Reshaping a minibinder against a Mycena Y3-like protein

The target is a protein from the fungus Mycena that contains a glycan binding protein Y3-like domain.

Target sequence: MITFRGLLSTVVLSMFISPSLGQSVNLSCATGLSGDCSDLITGFCQSIQGVTIGQLNTVSQCFNRVNGTKCDLTAWNQNTAVAPPETACETALRTVSALCPSGGEASVAGTTFQFFIDPNAGACGLPPGT

The site covers a face of the target's β-sheet and its exposed edge, L56 to N64. The face carries aromatic W76 and F116 alongside charged K70, D72, E105 and D118, with the C-terminal loop nearby.

The starting binder has 93 residues: VRDFAFIFKAIRRFMRNLIRQGLGVDAELLDRVERLLDALEADADDDDDDDGSSSYRFRFNFRELRAALEAGDWEGIVRYIERLRREFRRERR

The predicted pose of the binder on its target:
């Protein structure tokens, strides 16, 4: 089967629309406040790589930025308790940061995690229990 | 105080994930939750924005929210969201 019936238009559209999204990343961009949180990604991903996260549980971290804004980064496990793979965390969050000026979410196929990275207004709140 | 923006974004993303996984959550219920979140975001600045905390880590889970969504339990959803709001507000003195 060298030529396929009715597929030429679809293939052409796919080639022009989103080759940079990567085949293994599911991406959704947020709207609203724009901000750059990308310098925090490696530190966050490394800090959670040994942290077992239960099913439907999250780990989030807030970082104050200059000019009255903050960054919120999150790892969410959708399935059986496991630590998030550092490379999946990096891939997901860097893809969001490259394509989504107001942050968003992404997941890497083959993992149970979704990762969020979001610029938000205001400062980080007080730690729980303070 | 925390303005809840990241919590509301997380909840919306969780609900979208339930739909993507093919879970039979009532679309009218999901729309009602979206409207609740919109209303709460409109009122999110009831604490002073200049808390001064440098950074913190927070953990929460979606187990209770998932159960309430699957059961169509509106009161359970509201209770869950209100508890998350109280957790952040309880840190005021």
């Amino acid at each position: 089967m060298i030529t396929f019936r009715g597929l030429l238009s679809t293939v052409v559209l796919s080639m022009f629309i989103s080759p940079s999204l990567g085949q293994s990343v599911n991406l959704s961009c947020a709207t609203g406040l724009s901000g750059d949180c990308s310098d925090l990604i490696t530190g966050f991903c490394q800090s959670i790589q040994g942290v077992t996260i239960g099913q439907l549980n999250t780990v989030s971290q807030c970082f104050n930025r200059v000019n009255g804004t903050k960054c919120d980064l999150t790892a969410w496990n959708q399935n059986t308790a496991v630590a998030p793979p550092e490379t999946a965390c990096e891939t997901a969050l860097r893809t969001v940061s490259a394509l989504c000026p107001s942050g968003g979410e992404a997941s890497v196929a083959g993992t149970t995690f979704q990762f969020f990275i979001d610029p938000n207004a205001g400062a980080c709140g007080l730690p729980p229990g303070t | 105080v925390r303005d809840f923006a990241f919590i509301f974004k997380a909840i919306r993303r969780f609900m979208r994930n339930l739909i993507r996984q093919g879970l039979g959550v009532d679309a009218e219920l999901l729309d009602r939750v979206e409207r609740l979140l919109d209303a709460l975001e409109a009122d999110a600045d009831d604490d002073d924005d200049d808390d001064g905390s440098s950074s913190y880590r927070f953990r929460f889970n979606f187990r209770e929210l998932r159960a309430a969504l699957e059961a169509g339990d509106w009161e359970g959803i509201v209770r869950y969201i209100e508890r998350l709001r109280r957790e952040f507000r309880r840190e005021r003195r």

Its first helix lies across the sheet, while its strand and the following loop pair with the edge through backbone hydrogen bonds. The structures and binding effects described here, however reasonable, are computed and have not been measured. Each round is compared with the reference, the best design up to that point.

Round 1. R16V reduces predicted binding. R16, on the binder's first helix, forms a salt bridge with target E105, whereas the short, uncharged valine makes no lasting contact. Losing that charge pair is the likely cost.

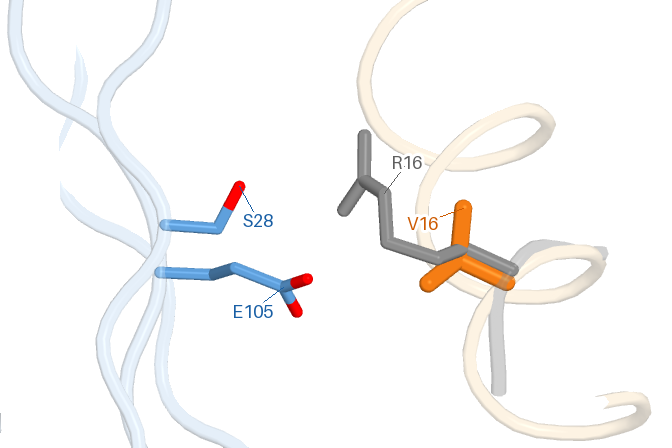
R16V with target S28 and E105, showing the old side chain in gray, the new in orange and target residues in blue. In every panel, a dashed line is a polar contact in that particular model; a bond that most other predictions lack is treated as absent in the text.

Round 2. With R57Y, in the binder's strand, predicted binding is reduced. Arginine hydrogen-bonds to target S47 and Q61 and rests against V59. Tyrosine lies against V59 and Q61 without those bonds, and the ring apparently offers too little in exchange.

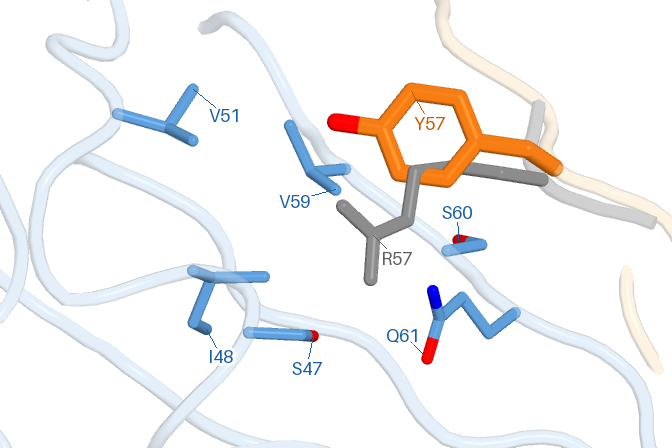
R57Y among target S47, V59 and Q61.

Round 3. D3N improves predicted binding and becomes the reference. Near the start of the binder's first helix, a salt bridge to target K70 gives way to a hydrogen bond from the binder's backbone to the same lysine. That exchange does not explain the gain, though a neutral amide may be easier to bury than a carboxylate.

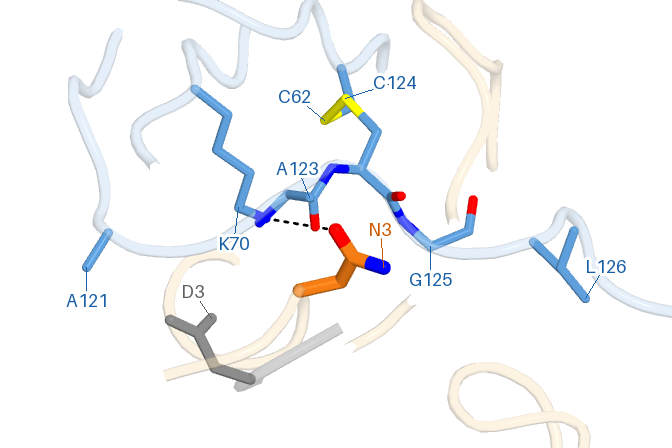
D3N near target K70, A123 and C124.

Round 4. Predicted binding is reduced by F62W, in the loop after the binder's strand. Phenylalanine touches target T58 and W76. Tryptophan keeps the backbone pairing with target L56 and adds a hydrogen bond to T58, but leaves W76. Binder A10 also loses target F116, suggesting that the larger ring disturbs the helix's seating.

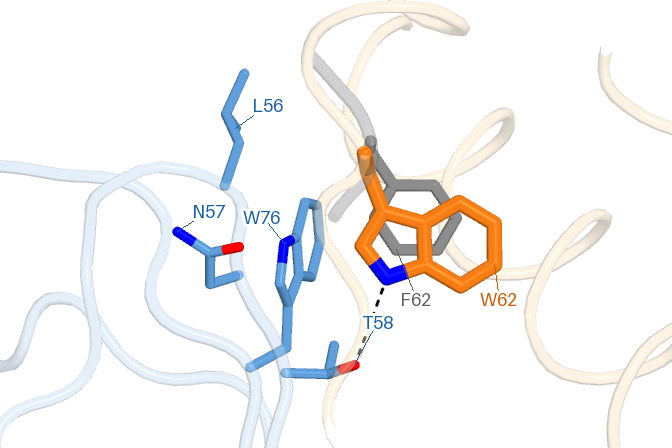
F62W with target L56, T58 and W76.

Round 5. N3L/F6R/F58S sharply reduces predicted binding. No reliable bound arrangement emerges. In the reference, binder N3 bonds to target K70, F6 lies against target S60 and D72, and F58 pairs with target S60 while touching P128. Removing aromatic rings from helix and strand together is plausibly costly, but blame cannot be divided among the replacements.

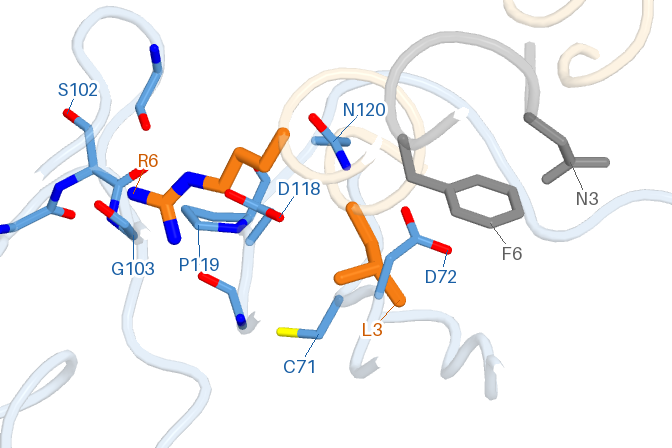
F6R and N3L overlaid on the reference's pose, near target D72, D118 and N120.

Round 6. For N61D, predicted binding is reduced. This binder loop residue keeps its contact with target N57 and even gains a hydrogen bond to it. Elsewhere, binder Y56 loses its packing against target C62, and binder R63 its bond to the target Q55 backbone. Those losses, or the added charge, may outweigh the new bond.

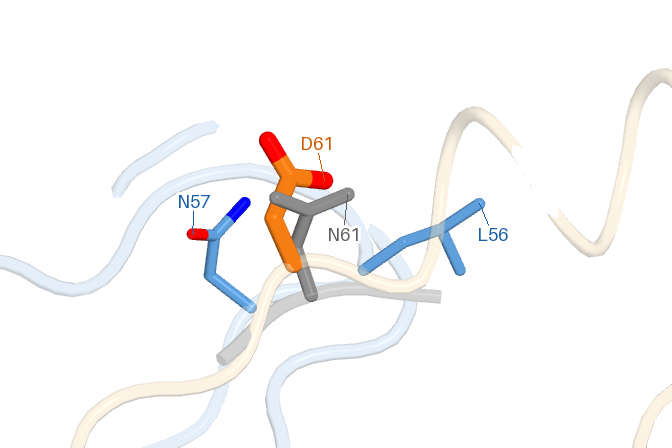
N61D beside target L56 and N57.

Round 7. F6Y/S54D/Y56L leaves predicted binding greatly reduced. The complex cannot be modelled with confidence. Besides altering the helix ring, this changes binder S54, which pairs with target N64, and strand residue Y56, which nestles against target C62, C124 and P127. Leucine may fill that space poorly, although no replacement is tested alone.

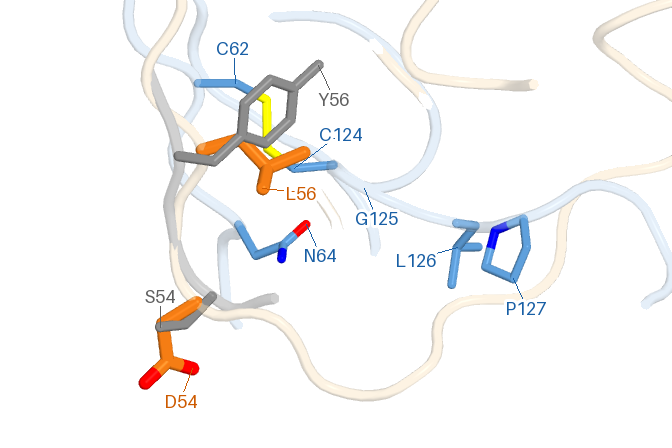
Y56L and S54D near target C62, N64, C124 and P127.

Round 8. N17H/R20F/F62L reduces predicted binding. On the binder's helix, H17 keeps asparagine's contact with target W76, reaches Q114 and hydrogen-bonds to E105 instead of Q78. R20 only grazes the target, and F20 finds no stable partner. In the binder's loop, L62 retains target W76 but gives up T58. That thinner packing could matter, but the effects are inseparable.

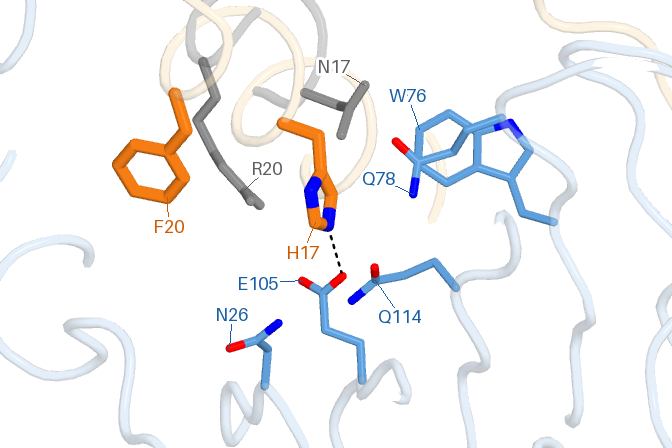
N17H and R20F with target N26, W76, Q78, E105 and Q114.

Round 9. Predicted binding is heavily reduced with F6Q/F62M/R66M. The model finds no convincing placement. Flexible side chains replace the binder rings that meet target S60 and D72 (F6) and T58 and W76 (F62), while R66, on the third helix, had leaned on target L56. Weakening separate anchors at once is a plausible cause.

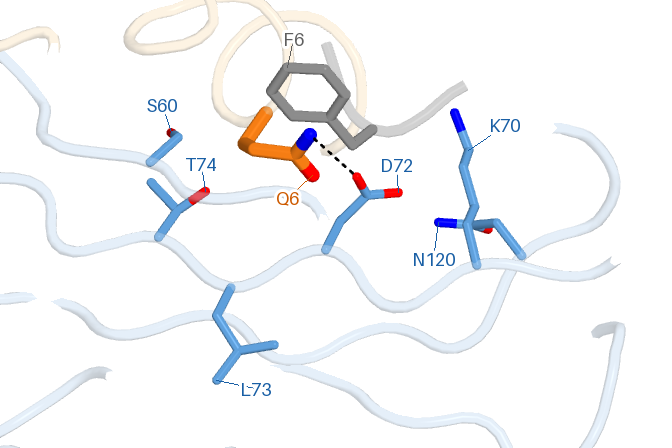
F6Q among target S60, D72 and T74.

Round 10. A10L, in the binder's first helix, reduces predicted binding. Alanine sits against target F116, and leucine reaches T74 as well. However, binder F60 and F62 lose their packing against target T58 and W76, respectively. I read this as a tight spot where extra bulk shifts neighboring contacts.

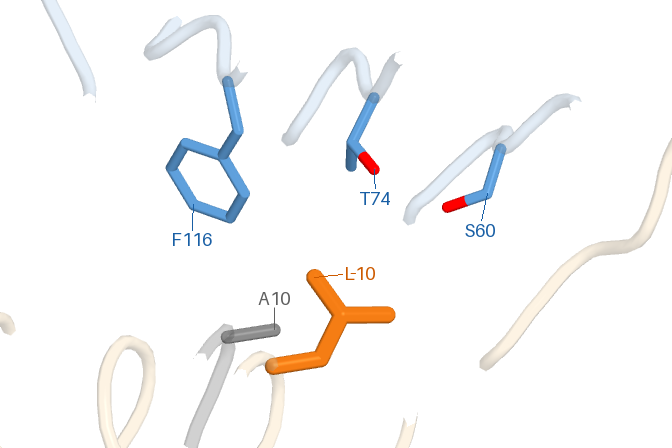
A10L with target S60, T74 and F116.

Round 11. With F62Y, predicted binding is again reduced. The backbone pairing survives, but the ring leaves target T58 and W76 for L56, and binder K9 loses its salt bridge to target D118. Even an added hydroxyl seems to fit poorly where phenylalanine sits.

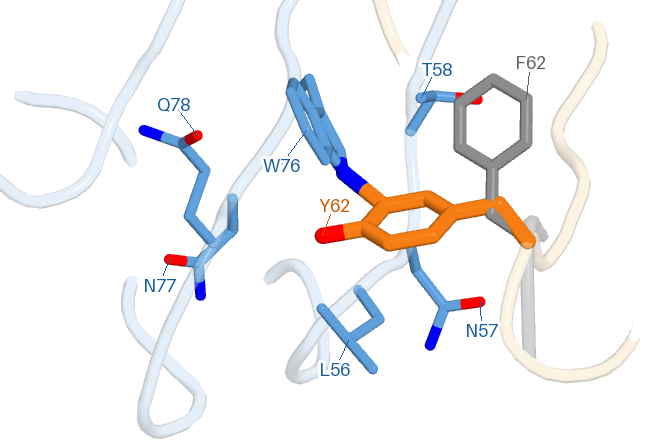
F62Y near target L56, T58 and W76.

Round 12. R16H/G52L/F60N brings a large reduction in predicted binding. No dependable complex results. It removes the binder arginine that pairs with target E105, enlarges a loop glycine that brushes target G125 and L126, and swaps the ring against target T58 for an amide. Round 1 makes R16H suspect, but the others may contribute too.

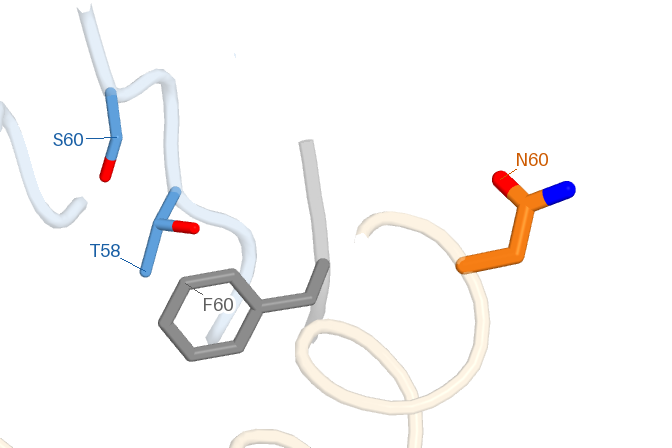
F60N overlaid on the reference's pose, with target T58 and S60.

Round 13. F14L reduces predicted binding. On the binder's first helix, leucine preserves phenylalanine's contact with target W76 and adds F116. Farther along, binder F6 loses target S60 and K9 loses its packing on target D118. The flat ring may seat the whole helix better than a branched side chain does.

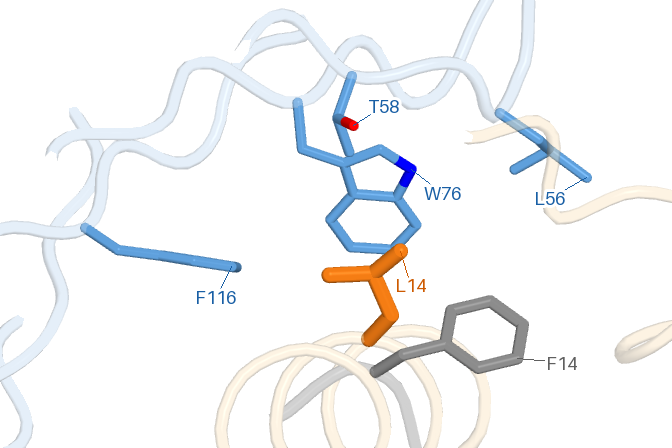
F14L with target W76 and F116.

Round 14. Predicted binding is improved by F6Y/R57L/F58Y, which becomes the reference. On the binder's helix, Y6 keeps target D72, trades S60 for D118 and hydrogen-bonds to T74. In the strand, L57 rests against target Q61, giving up arginine's hydrogen bonds. Y58 retains its backbone pairing and target P128, adds packing against S60 and Q61, and hydrogen-bonds to D72. Tyrosines plausibly suit this polar sheet by combining a ring with a hydroxyl, though no single replacement can claim the gain. F6Y, also present in round 7, is evidently tolerated in this company.

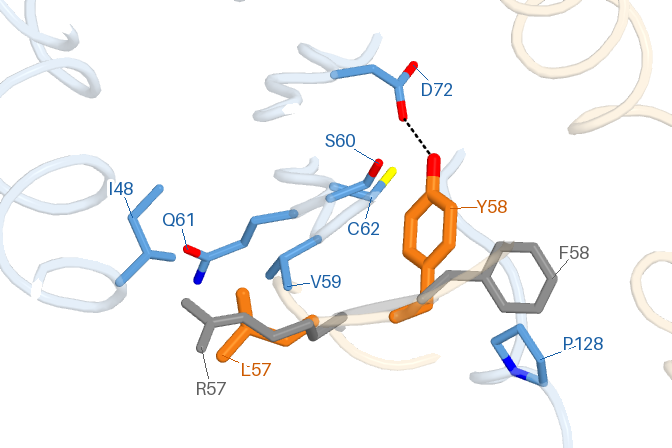
F58Y and R57L with target S60, Q61, D72 and P128.

Round 15. Y6W strongly reduces predicted binding. Tryptophan touches target S60 and D72 but lacks tyrosine's hydrogen bond to T74 and its contact with D118. Binder K9 also loses its salt bridge to D118, and N3 its bond to the target C124 backbone. The wider ring probably displaces this end of the helix.

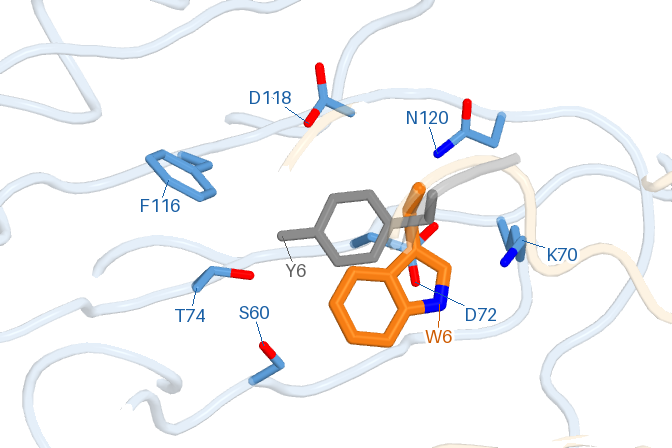
Y6W among target S60, D72, T74 and D118.

Round 16. F62W returns on the new reference, and predicted binding is greatly reduced. Tryptophan touches target L56, N57 and T58 and hydrogen-bonds to T58, but again abandons W76. Binder N3 and Y56 both lose their bonds to the target C124 backbone, so the local gains seem to come at the expense of the overall fit.

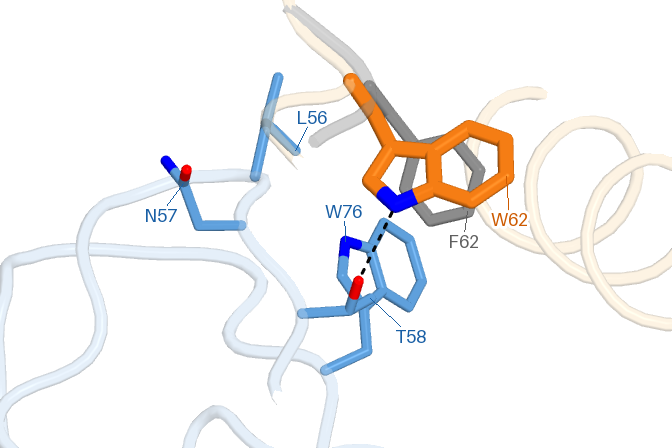
F62W with target L56, N57, T58 and W76.

Round 17. With F60Q, predicted binding is markedly reduced. In the binder's loop, phenylalanine lies against target T58 while its backbone hydrogen-bonds to that residue. Glutamine merely skims N57 and T58, and the bridge from binder R16 to target E105 goes too. The ring probably holds the backbone in position, which would also fit round 12.

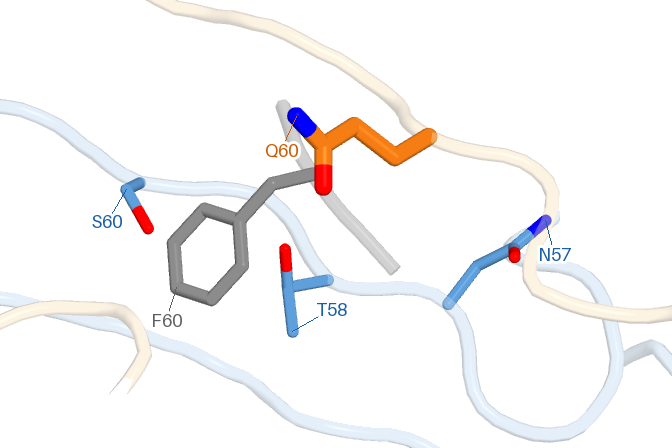
F60Q near target N57, T58 and S60.

Round 18. F88L, on the binder's fourth helix, reduces predicted binding by a wide margin. Phenylalanine meets target P128, a favorable ring-against-proline arrangement, while leucine makes no persistent contact. Binder N3 and Y56 also lose their bonds to the target C124 backbone, suggesting that F88 helps hold the target's C-terminal loop.

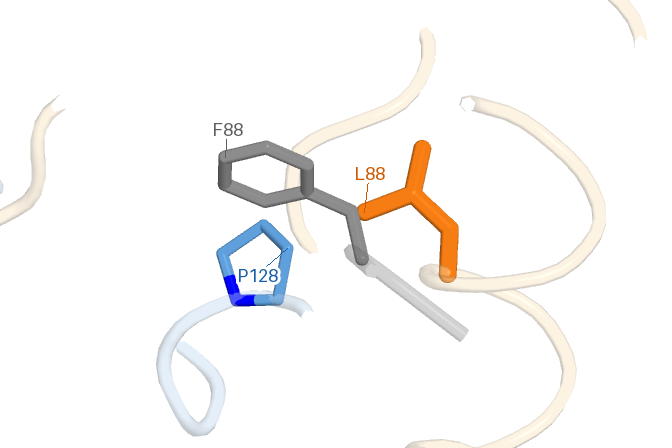
F88L beside target P128.

Round 19. S53P improves predicted binding and is kept. In the loop before the binder's strand, proline preserves serine's backbone hydrogen bond to target N64 and adds contact with P127. It may also stiffen this flexible stretch, lowering the cost of ordering it on binding.

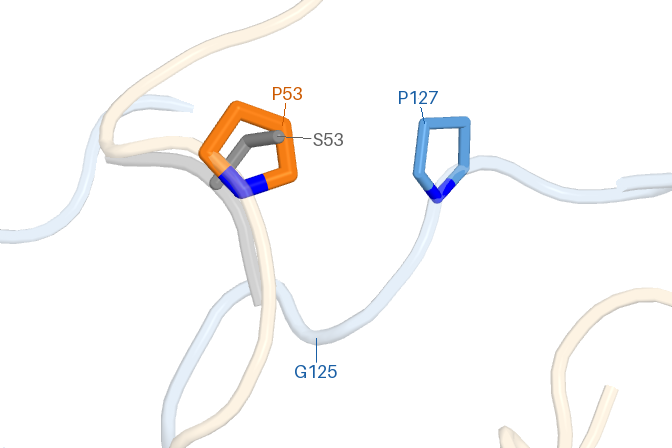
S53P with target G125 and P127.

The best design overall carries D3N/F6Y/S53P/R57L/F58Y. Its predicted binding is greatly improved over the start, and its interface is modelled with confidence.

Final sequence: VRNFAYIFKAIRRFMRNLIRQGLGVDAELLDRVERLLDALEADADDDDDDDGPSSYLYRFNFRELRAALEAGDWEGIVRYIERLRREFRRERR

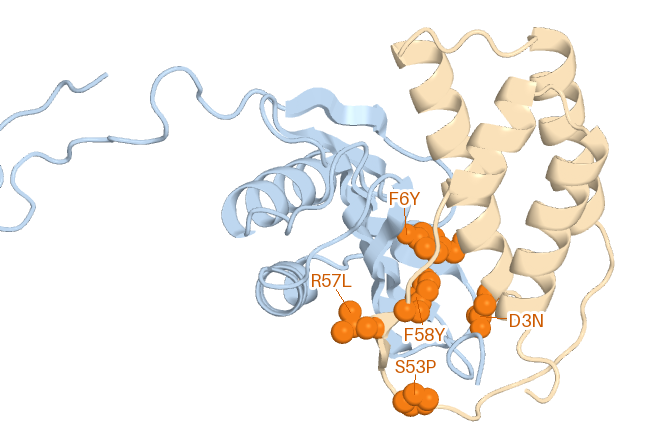
The final complex, with the target pale blue, the binder pale orange and side chains that differ from the start as orange spheres.

On the target's sheet face, the predictions favor a binder helix with neutral asparagine at 3, tyrosine at 6 reaching target T74, small alanine at 10 against F116, and phenylalanine at 14 against W76. The target's acidic residues are met by positive charges, with binder K9 and R13 at D118 and binder R16 at E105, though only R16 is tested.

Along the sheet edge, they favor continuous backbone pairing supported by aromatic side chains: tyrosine at binder 56 and 58, and phenylalanine at 60 and 62, against target T58 and W76, respectively. The support for Y6, L57 and Y58 comes from their joint introduction. The target's P127 and P128 are best met by rings, here binder P53, Y56, Y58 and F88.

The predictions argue against extra bulk at binder 10 or 62, tryptophan at 6, aspartate at 61, and trading the rings at 14, 60 or 88 for aliphatic or polar side chains of the kinds tried. A new local contact is worth having only if helix, strand and target loop stay seated together.